# A Nanobody Against a YlxR Domain-Containing Protein, Change by Change

The target is a YlxR domain-containing protein from Cyanophyceae.

Target sequence: MTPPRQRTTQKHKMPPGTRRCLSCRTLAPREQFWRVVRLFPSHQVVLDQGMGRSAYLCPRRECLQQAQQKNRLGKVLKTPIPPEIYATLWARITIPDPVPDTHLPNAQSDPQYRESGGHG

Starting nanobody, numbered sequentially from its first residue: QVQLVESGGGLVQAGGSLRLSCAASGYTSSIAVSGWFRQAPGKEREGVAAMVVSSGSTLYADSVKGRFTISRDKGKNTVYLQMDSLKPEDTATYYCAAVVEDSSGNYYYQWGQGTQVTVSS

Computed backbone of the complex, before any changes:
Amino acid sequence: MTPPRQRTTQKHKMPPGTRRCLSCRTLAPREQFWRVVRLFPSHQVVLDQGMGRSAYLCPRRECLQQAQQKNRLGKVLKTPIPPEIYATLWARITIPDPVPDTHLPNAQSDPQYRESGGHG
Amino acid sequence: QVQLVESGGGLVQAGGSLRLSCAASGYTSSIAVSGWFRQAPGKEREGVAAMVVSSGSTLYADSVKGRFTISRDKGKNTVYLQMDSLKPEDTATYYCAAVVEDSSGNYYYQWGQGTQVTVSS
């Protein structure tokens, strides 16, 4: 018999900040992900901060490409995603993030790298 | 299709300055991000500066913050990299790059041919 899940709302029973990547489904501390937020109540889409419906994404080119190609962010956030959001995330892929993220696939490793479409 | 052409590289003394230019042509409205990468001999290519075209927001590698500035001439489809307080470790081939949206909405990198920057001590 599994113990009751009714621990308390005291918030210390689960690792704080564990989230799942929208694309690859990896579970990790939220600090390892980008956060995309549809703000309540404006429905403006922003990165990192704000209150509202949220999605999390590994800061990797592959995860970003998959989410963009399949419109996963738009589907999960139930709102169109402004192109500037994608442009900002691609700019982050371009520049190394000084915050520790040991699984970040850095564009620095292959400047000839192309997205999954294979063009270019 | 987007074509990128760099210019402005050369030899400069440590502590000096250079300004690189990157002229874009073709379907330049498809450029979402403009950026600069560099590659030194024996090292992997690294991004040094990027700009989100729509907002003008910029990002820099820690190694160049405060010394390099990316900017854009909005009327000319030209992106610049102003490099000040140059150090010998900045010696590299510098590449202009753009993140470009194709007709399917997918993003990919388009690259220039590169320009050499050599910083002597």

Every structure and every binding outcome below is a computed estimate, not a measurement, and only experiments could confirm it.

## Round 1: A32Y/L59I

Two binder positions change. Ala32, in CDR1, makes only slight contact with the target's Ala87. Leu59, at the end of CDR2, rests against the target's Ala91, Arg92 and Ile95.

The pair is predicted to be harmful, so the starting design remains the running best. In the model, Tyr32 reaches the target's Pro83, while Ile59 keeps only Ala91. The binder shifts, and its Ala50 loses Ala91 as well. A likely reason is that the new contact at Pro83 does not repay what is lost around Ala91, though the two changes cannot be separated.

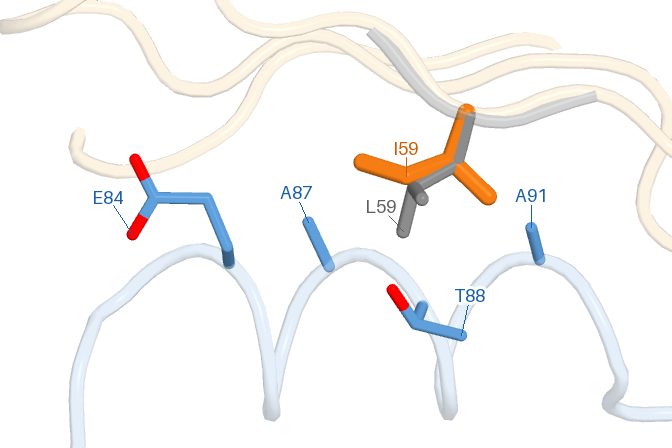
L59I in close-up, with the old side chain gray, the new one orange and target residues Glu84, Ala87, Thr88 and Ala91 blue; the old binder is laid onto the new pose. Each close-up shows one of several predicted models, with close polar atoms joined by dashes; the text goes by what most predictions agree on, which may be fewer bonds.

## Round 2: V99T/Y107H

Both changes fall in CDR3. Val99 sits against the target's Trp90, and Tyr107 lies against Tyr86 and Trp90 of the target.

Together they are predicted to impair binding severely, and the running best is unchanged. The model no longer places the binder with confidence, so there are no new contacts to interpret. One plausible reading is that both replacements are more polar than a surface built from two aromatic rings favors.

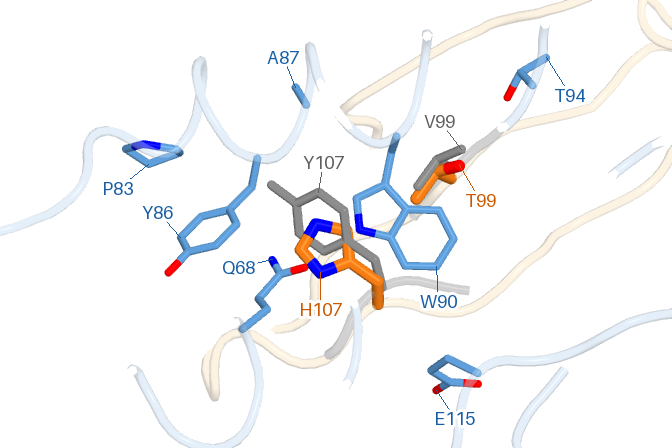
V99T and Y107H, with the variant laid onto the earlier design's pose, near target residues Tyr86 and Trp90.

## Round 3: V52E/Y107E/Y108D

Val52, in CDR2, covers the target's Ala87 and Thr88. Tyr107 is again the residue against Tyr86 and Trp90, and its neighbor Tyr108 makes faint contact with the target's Arg114 and Glu115. All three become acidic.

The prediction is strongly harmful, and the set is dropped. No reliable placement comes out of the model. Burying negative charge against alanine and aromatic side chains is probably costly, but the round cannot say which of the three does the most damage.

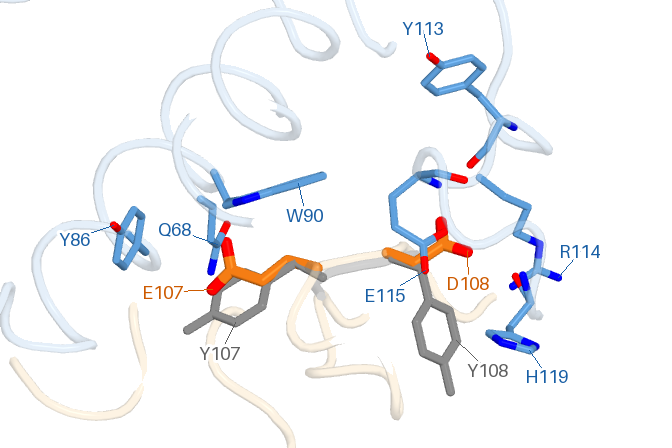
Y107E and Y108D, with the variant laid onto the earlier design's pose, near target residues Tyr86, Trp90, Arg114 and Glu115.

## Round 4: V52S/S55V

This round trades character between two CDR2 positions. Val52, over the target's Ala87 and Thr88, becomes the small polar serine. Ser55, which has no steady contact with the target, becomes valine.

Binding is predicted to suffer badly, and the running best stands. The binder's position is again uncertain in the model. Serine offers less nonpolar surface than valine, which may weaken the contact with Ala87, but a contribution from Val55 cannot be excluded.

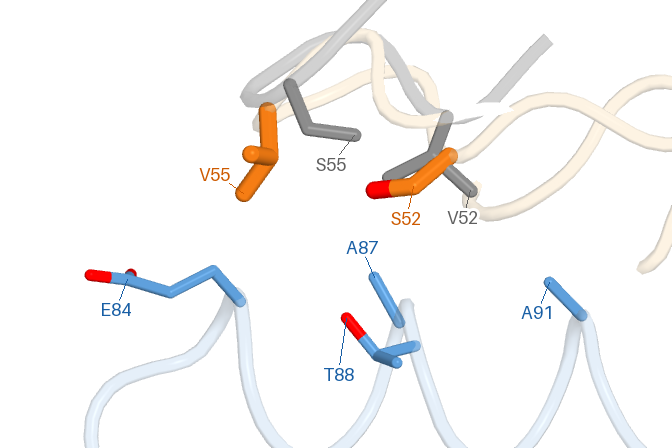
V52S and S55V beside target residues Glu84, Ala87, Thr88 and Ala91.

## Round 5: S57L/Y109F

Ser57, in CDR2, has no steady contact with the target. Tyr109, in CDR3, lies against the target's Arg61 and Trp90 and hydrogen-bonds to Thr94.

The pair is predicted to be helpful, and both changes carry forward into a new running best. Leu57 gains a light touch on Thr88. Phe109 gives up the hydrogen bond but now covers Arg61, Trp90, Ile93 and Thr94. The pose shifts, and the binder's Ala50 loses Thr94. Added nonpolar contact probably outweighs the lost hydrogen bond, though the credit can't be divided between the two positions.

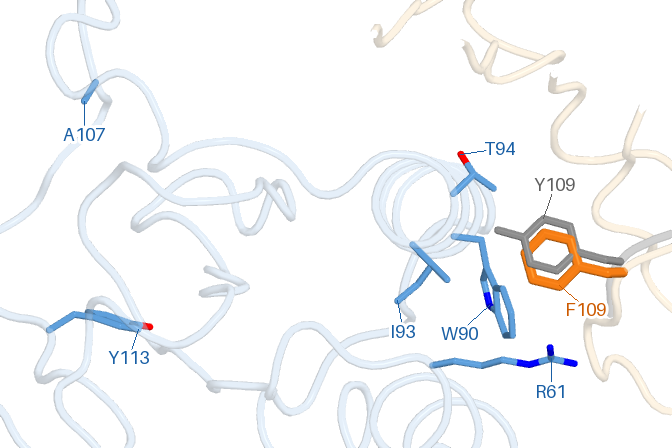
Y109F near target residues Arg61, Trp90, Ile93 and Thr94.

## Round 6: V52L/N106H

Val52 still covers the target's Ala87 and Thr88, and here it grows into leucine. Asn106, in CDR3, rests on the target's Gln69 and becomes histidine.

The combination is predicted to be very harmful, so neither change is kept. The model loses its confident placement. Leucine is as greasy as valine, so if position 52 is responsible, size is the likelier problem; His106 may equally be at fault.

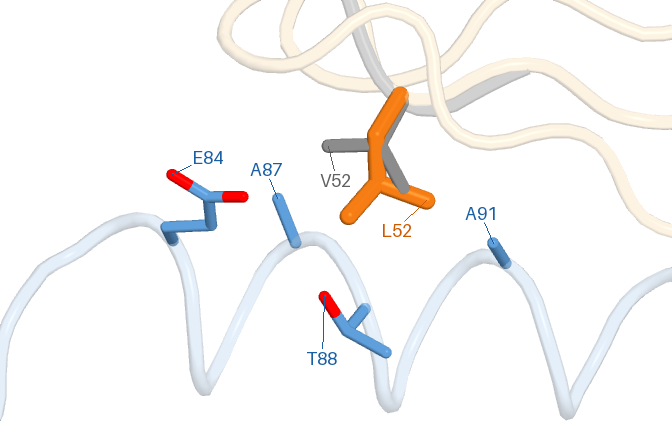
V52L, with the variant laid onto the earlier design's pose, near target residues Glu84, Ala87, Thr88 and Ala91.

## Round 7: A50Q/S54R

Ala50, in CDR2, fits against the target's Ala91 and Ile95. Ser54, in the same loop, only grazes the target's Glu84. They become glutamine and arginine.

This pair is predicted to impair binding by a wide margin, and the running best holds. Its pose is not trustworthy enough to read contacts from. Arginine near Glu84 looks reasonable on charge alone, so the longer Gln50 may be what fails to fit, but the round does not isolate it.

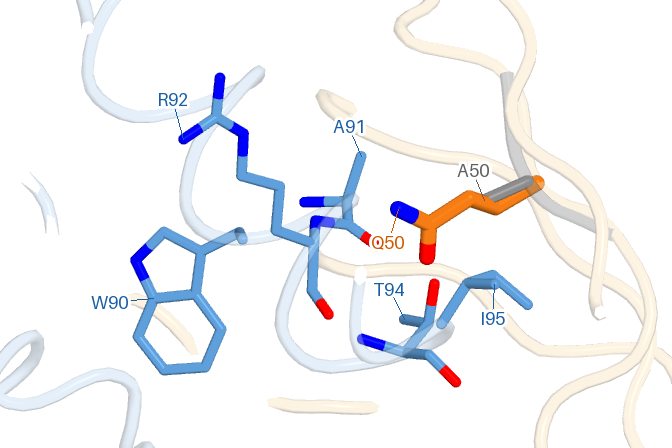
A50Q, with the variant laid onto the earlier design's pose, near target residues Ala91, Thr94 and Ile95.

## Round 8: L57I/F109W

Leu57 lightly touches the target's Thr88, and Phe109 spans Arg61, Trp90, Ile93 and Thr94. One change is a subtle reshaping; the other enlarges an aromatic ring system.

The result is predicted to be strongly harmful, and both changes are discarded. The model gives no dependable arrangement. Tryptophan keeps the aromatic character, so its extra bulk is a reasonable suspect, with Ile57 an untested alternative.

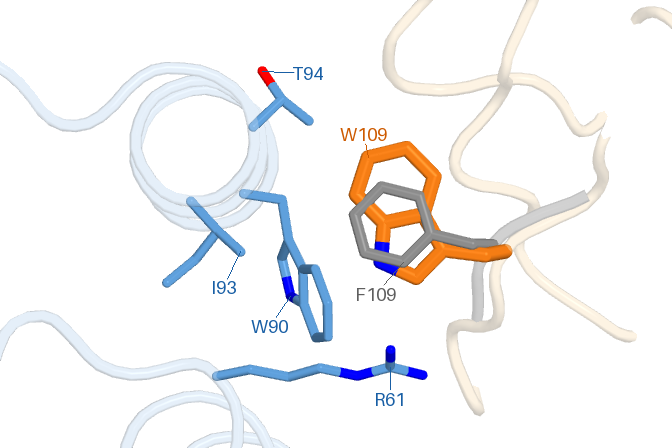
F109W, with the variant laid onto the earlier design's pose, near target residues Arg61, Trp90, Ile93 and Thr94.

## Round 9: V53L/F109R

Val53, in CDR2, has no steady target contact. Phe109 is the same residue as in the previous round, covering Arg61, Trp90, Ile93 and Thr94, and now becomes arginine.

Predicted binding drops sharply, and the running best is untouched. Once more there is no well-defined complex to examine. Arg109 would bring positive charge near the target's own Arg61, which is a likely source of trouble, although V53L comes along with it.

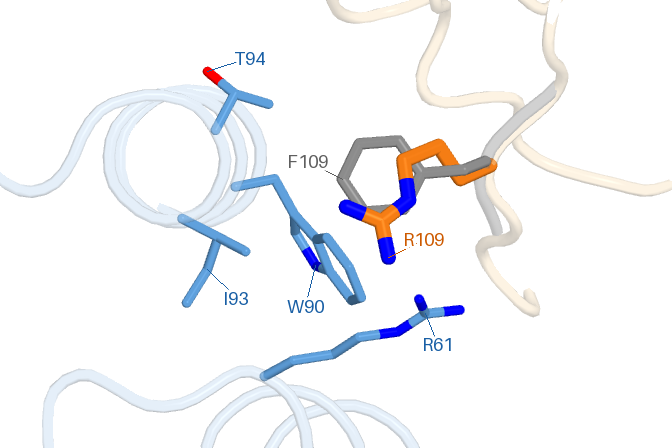
F109R, with the variant laid onto the earlier design's pose, near target residues Arg61, Trp90, Ile93 and Thr94.

## Round 10: V33T/V99L

Val33, in CDR1, sits among the target's Ala87, Trp90 and Ala91. Val99, in CDR3, also meets Trp90. The first becomes more polar, the second larger.

Together the changes are predicted to be severely harmful, and they are not retained. No contacts can be read with confidence. Thr33 may sacrifice nonpolar contact and Leu99 may crowd Trp90; the data do not choose between these.

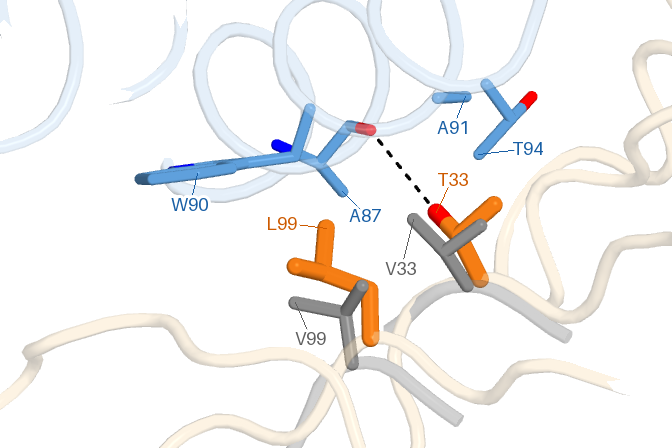
V33T and V99L near target residues Ala87, Trp90, Ala91 and Thr94.

## Round 11: N106S/F109Y

Asn106 rests on the target's Gln69, and Phe109 covers Arg61, Trp90, Ile93 and Thr94. Asparagine shortens to serine, while position 109 returns to the tyrosine of the starting design.

The pair is predicted to be harmless, neither improving nor impairing binding noticeably, so the running best is kept. Ser106 retains only a weak touch on Gln69. Tyr109 recovers its hydrogen bond to Thr94 but loses the broad ring contacts. Elsewhere, Ala50 gains Thr94 and Val33 loses Trp90. The hydrogen bond may roughly offset the lost packing, which makes it less certain that Y109F drove the gain in Round 5.

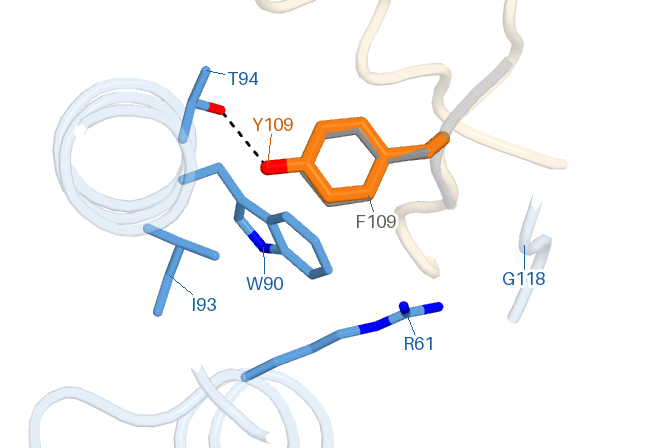
F109Y, with the old binder laid onto the new pose, near target residues Arg61, Trp90, Ile93 and Thr94.

## Round 12: V33W/V52T

Val33 sits among the target's Ala87, Trp90 and Ala91, and Val52 covers Ala87 and Thr88. One becomes the largest side chain available; the other keeps its approximate size but gains a hydroxyl.

The prediction is again strongly harmful, and the running best stays. The modelled placement is unreliable. Trp33 is probably too bulky beside two alanines, while Thr52 adds polarity where valine was nonpolar; either could contribute.

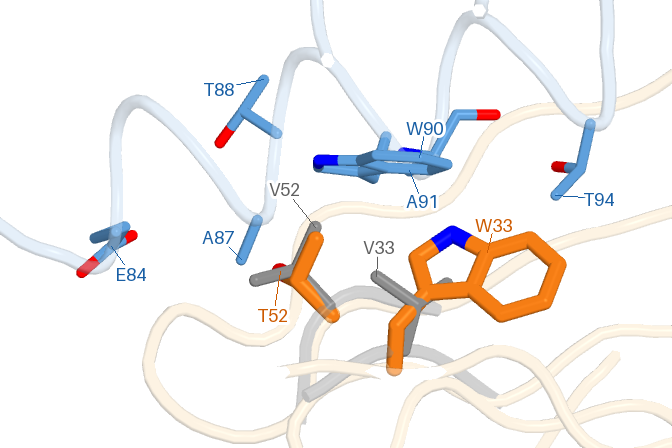
V33W and V52T, with the variant laid onto the earlier design's pose, near target residues Ala87, Thr88, Trp90 and Ala91.

## Round 13: Y107W/Y108S

Tyr107 rests against the target's Gln68, Tyr86 and Trp90. Its neighbor Tyr108 has no steady contact in the running best. They become tryptophan and serine.

The pair is predicted to improve binding, and both changes enter the running best. Trp107 keeps all three contacts and adds Ala87, while Ser108 lightly meets Trp90. The pose moves: Ala50 gains Thr94 and Ser55 gains Glu84, but Val33 loses Trp90, Asn106 loses Gln69 and Phe109 loses Thr94. Trp107's larger aromatic surface is a likely benefit, though trimming Tyr108 may also help.

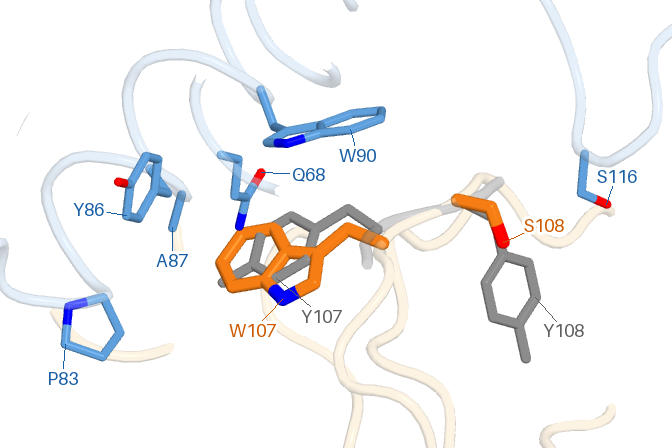
Y107W and Y108S, with the old binder laid onto the new pose, near target residues Gln68, Tyr86, Ala87 and Trp90.

## Round 14: A50F/S54H

Ala50 now contacts the target's Ala91 and Thr94, and Ser54 still only brushes Glu84. They become phenylalanine and histidine.

Predicted binding is much worse, and the changes are dropped. This time the contacts are readable. Phe50 touches Thr94 and Ile95 but loses Ala91, and His54 does no more with Glu84 than serine did. Ser55 loses its hydrogen bond and packing with Glu84, and Phe109 swaps Ile93 for Thr94. The bulk of Phe50 probably pushes the binder out of its better position.

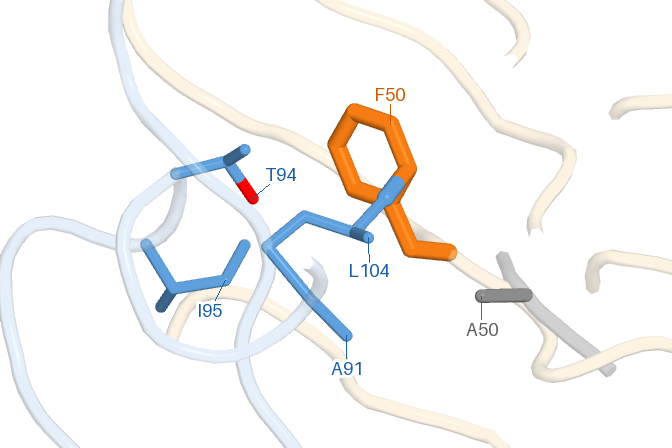
A50F near target residues Ala91, Thr94 and Ile95.

## Round 15: S55P/F109P

Ser55 hydrogen-bonds to the target's Glu84 and rests against it. Phe109 covers Arg61, Trp90 and Ile93. Both become proline.

The double change is predicted to be very harmful, and the running best remains. The model settles on no clear pose. Proline cannot replace serine's hydroxyl or phenylalanine's aromatic ring, so both sites plausibly lose something.

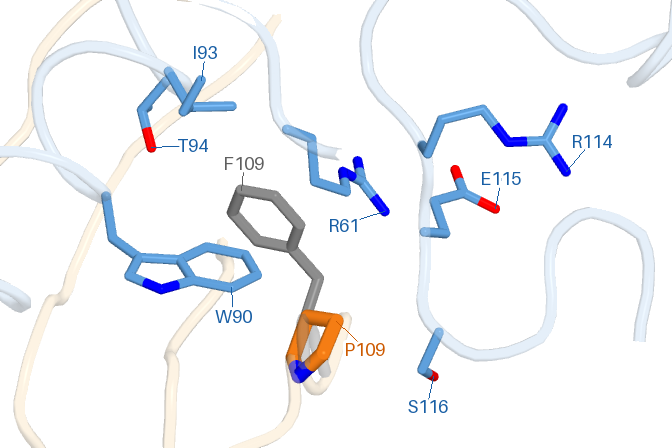
F109P, with the variant laid onto the earlier design's pose, near target residues Arg61, Trp90 and Ile93.

## Round 16: A32I/A50N/S54R

Three positions change. Ala32 makes slight contact with the target's Ala87, Ala50 meets Ala91 and Thr94, and Ser54 brushes Glu84.

The set is predicted to be helpful, and all three changes join the running best. Ile32 now rests firmly on Ala87. Asn50 stays against Ala91 and its side chain hydrogen-bonds to that residue's backbone. Arg54 settles against Glu84, where opposite charges are a likely advantage. The pose shifts: Phe37 and Phe109 gain Pro96, and Gly47 forms a backbone-to-backbone hydrogen bond with Thr94, while Ser55 loses Glu84 and Leu59 loses Ile95. No single change can claim the gain.

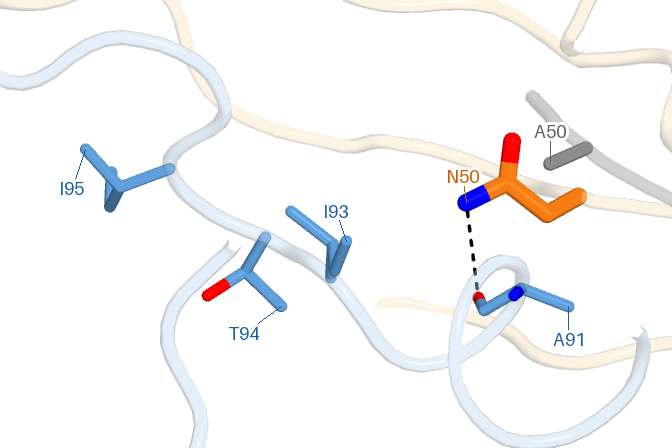
A50N near target residues Ala91, Ile93, Thr94 and Ile95.

## The Overall Best Design

The design from Round 16 is the overall best, predicted to bind far better than the starting nanobody. It carries A32I, A50N, S54R, S57L, Y107W, Y108S and Y109F.

Final nanobody sequence: QVQLVESGGGLVQAGGSLRLSCAASGYTSSIIVSGWFRQAPGKEREGVANMVVRSGLTLYADSVKGRFTISRDKGKNTVYLQMDSLKPEDTATYYCAAVVEDSSGNWSFQWGQGTQVTVSS

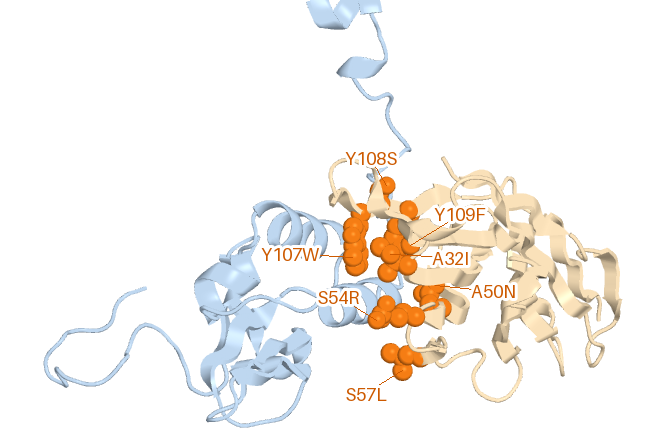
The whole final complex, with the target pale blue, the binder pale orange and the side chains that differ from the start as orange spheres.

## What This Target Wants from a Binder

The predictions favor a mostly nonpolar binder surface against the target's helix from Pro83 to Arg92 and the loop that follows it, with polar groups at a few specific points.

In CDR3, position 107 calls for a large aromatic side chain: tryptophan sits in the best design, while the rounds with histidine or glutamate fare badly. Position 109 suits phenylalanine, with tyrosine perhaps nearly as good; tryptophan, arginine and proline all appear in poor combinations. Val99, against Trp90, is best left alone, since threonine and leucine both arrive in failing pairs.

Val33 and Val52 lie over the alanine-rich part of the helix and seem to need a compact, nonpolar side chain. Every round that alters either one is predicted to be strongly harmful, although always with a partner change. Leu59 also looks worth keeping, on the thinner evidence of one round.

Position 50 is selective. Asparagine works in the best design, whereas glutamine and phenylalanine appear in poor ones, which suggests a modest side chain that can hydrogen-bond without crowding Ala91. Arg54 suits Glu84 there, yet it also appears in the failed Round 7, so its value may depend on its surroundings. Isoleucine at 32 and leucine at 57 offer nonpolar contact with Ala87 and Thr88, but neither has been tested alone.

What the predictions advise against is acidic groups facing the aromatic patch, extra bulk beside the alanines, and polar replacements for the buried valines. Because nearly every lesson comes from combined changes, testing them singly would be the natural next step.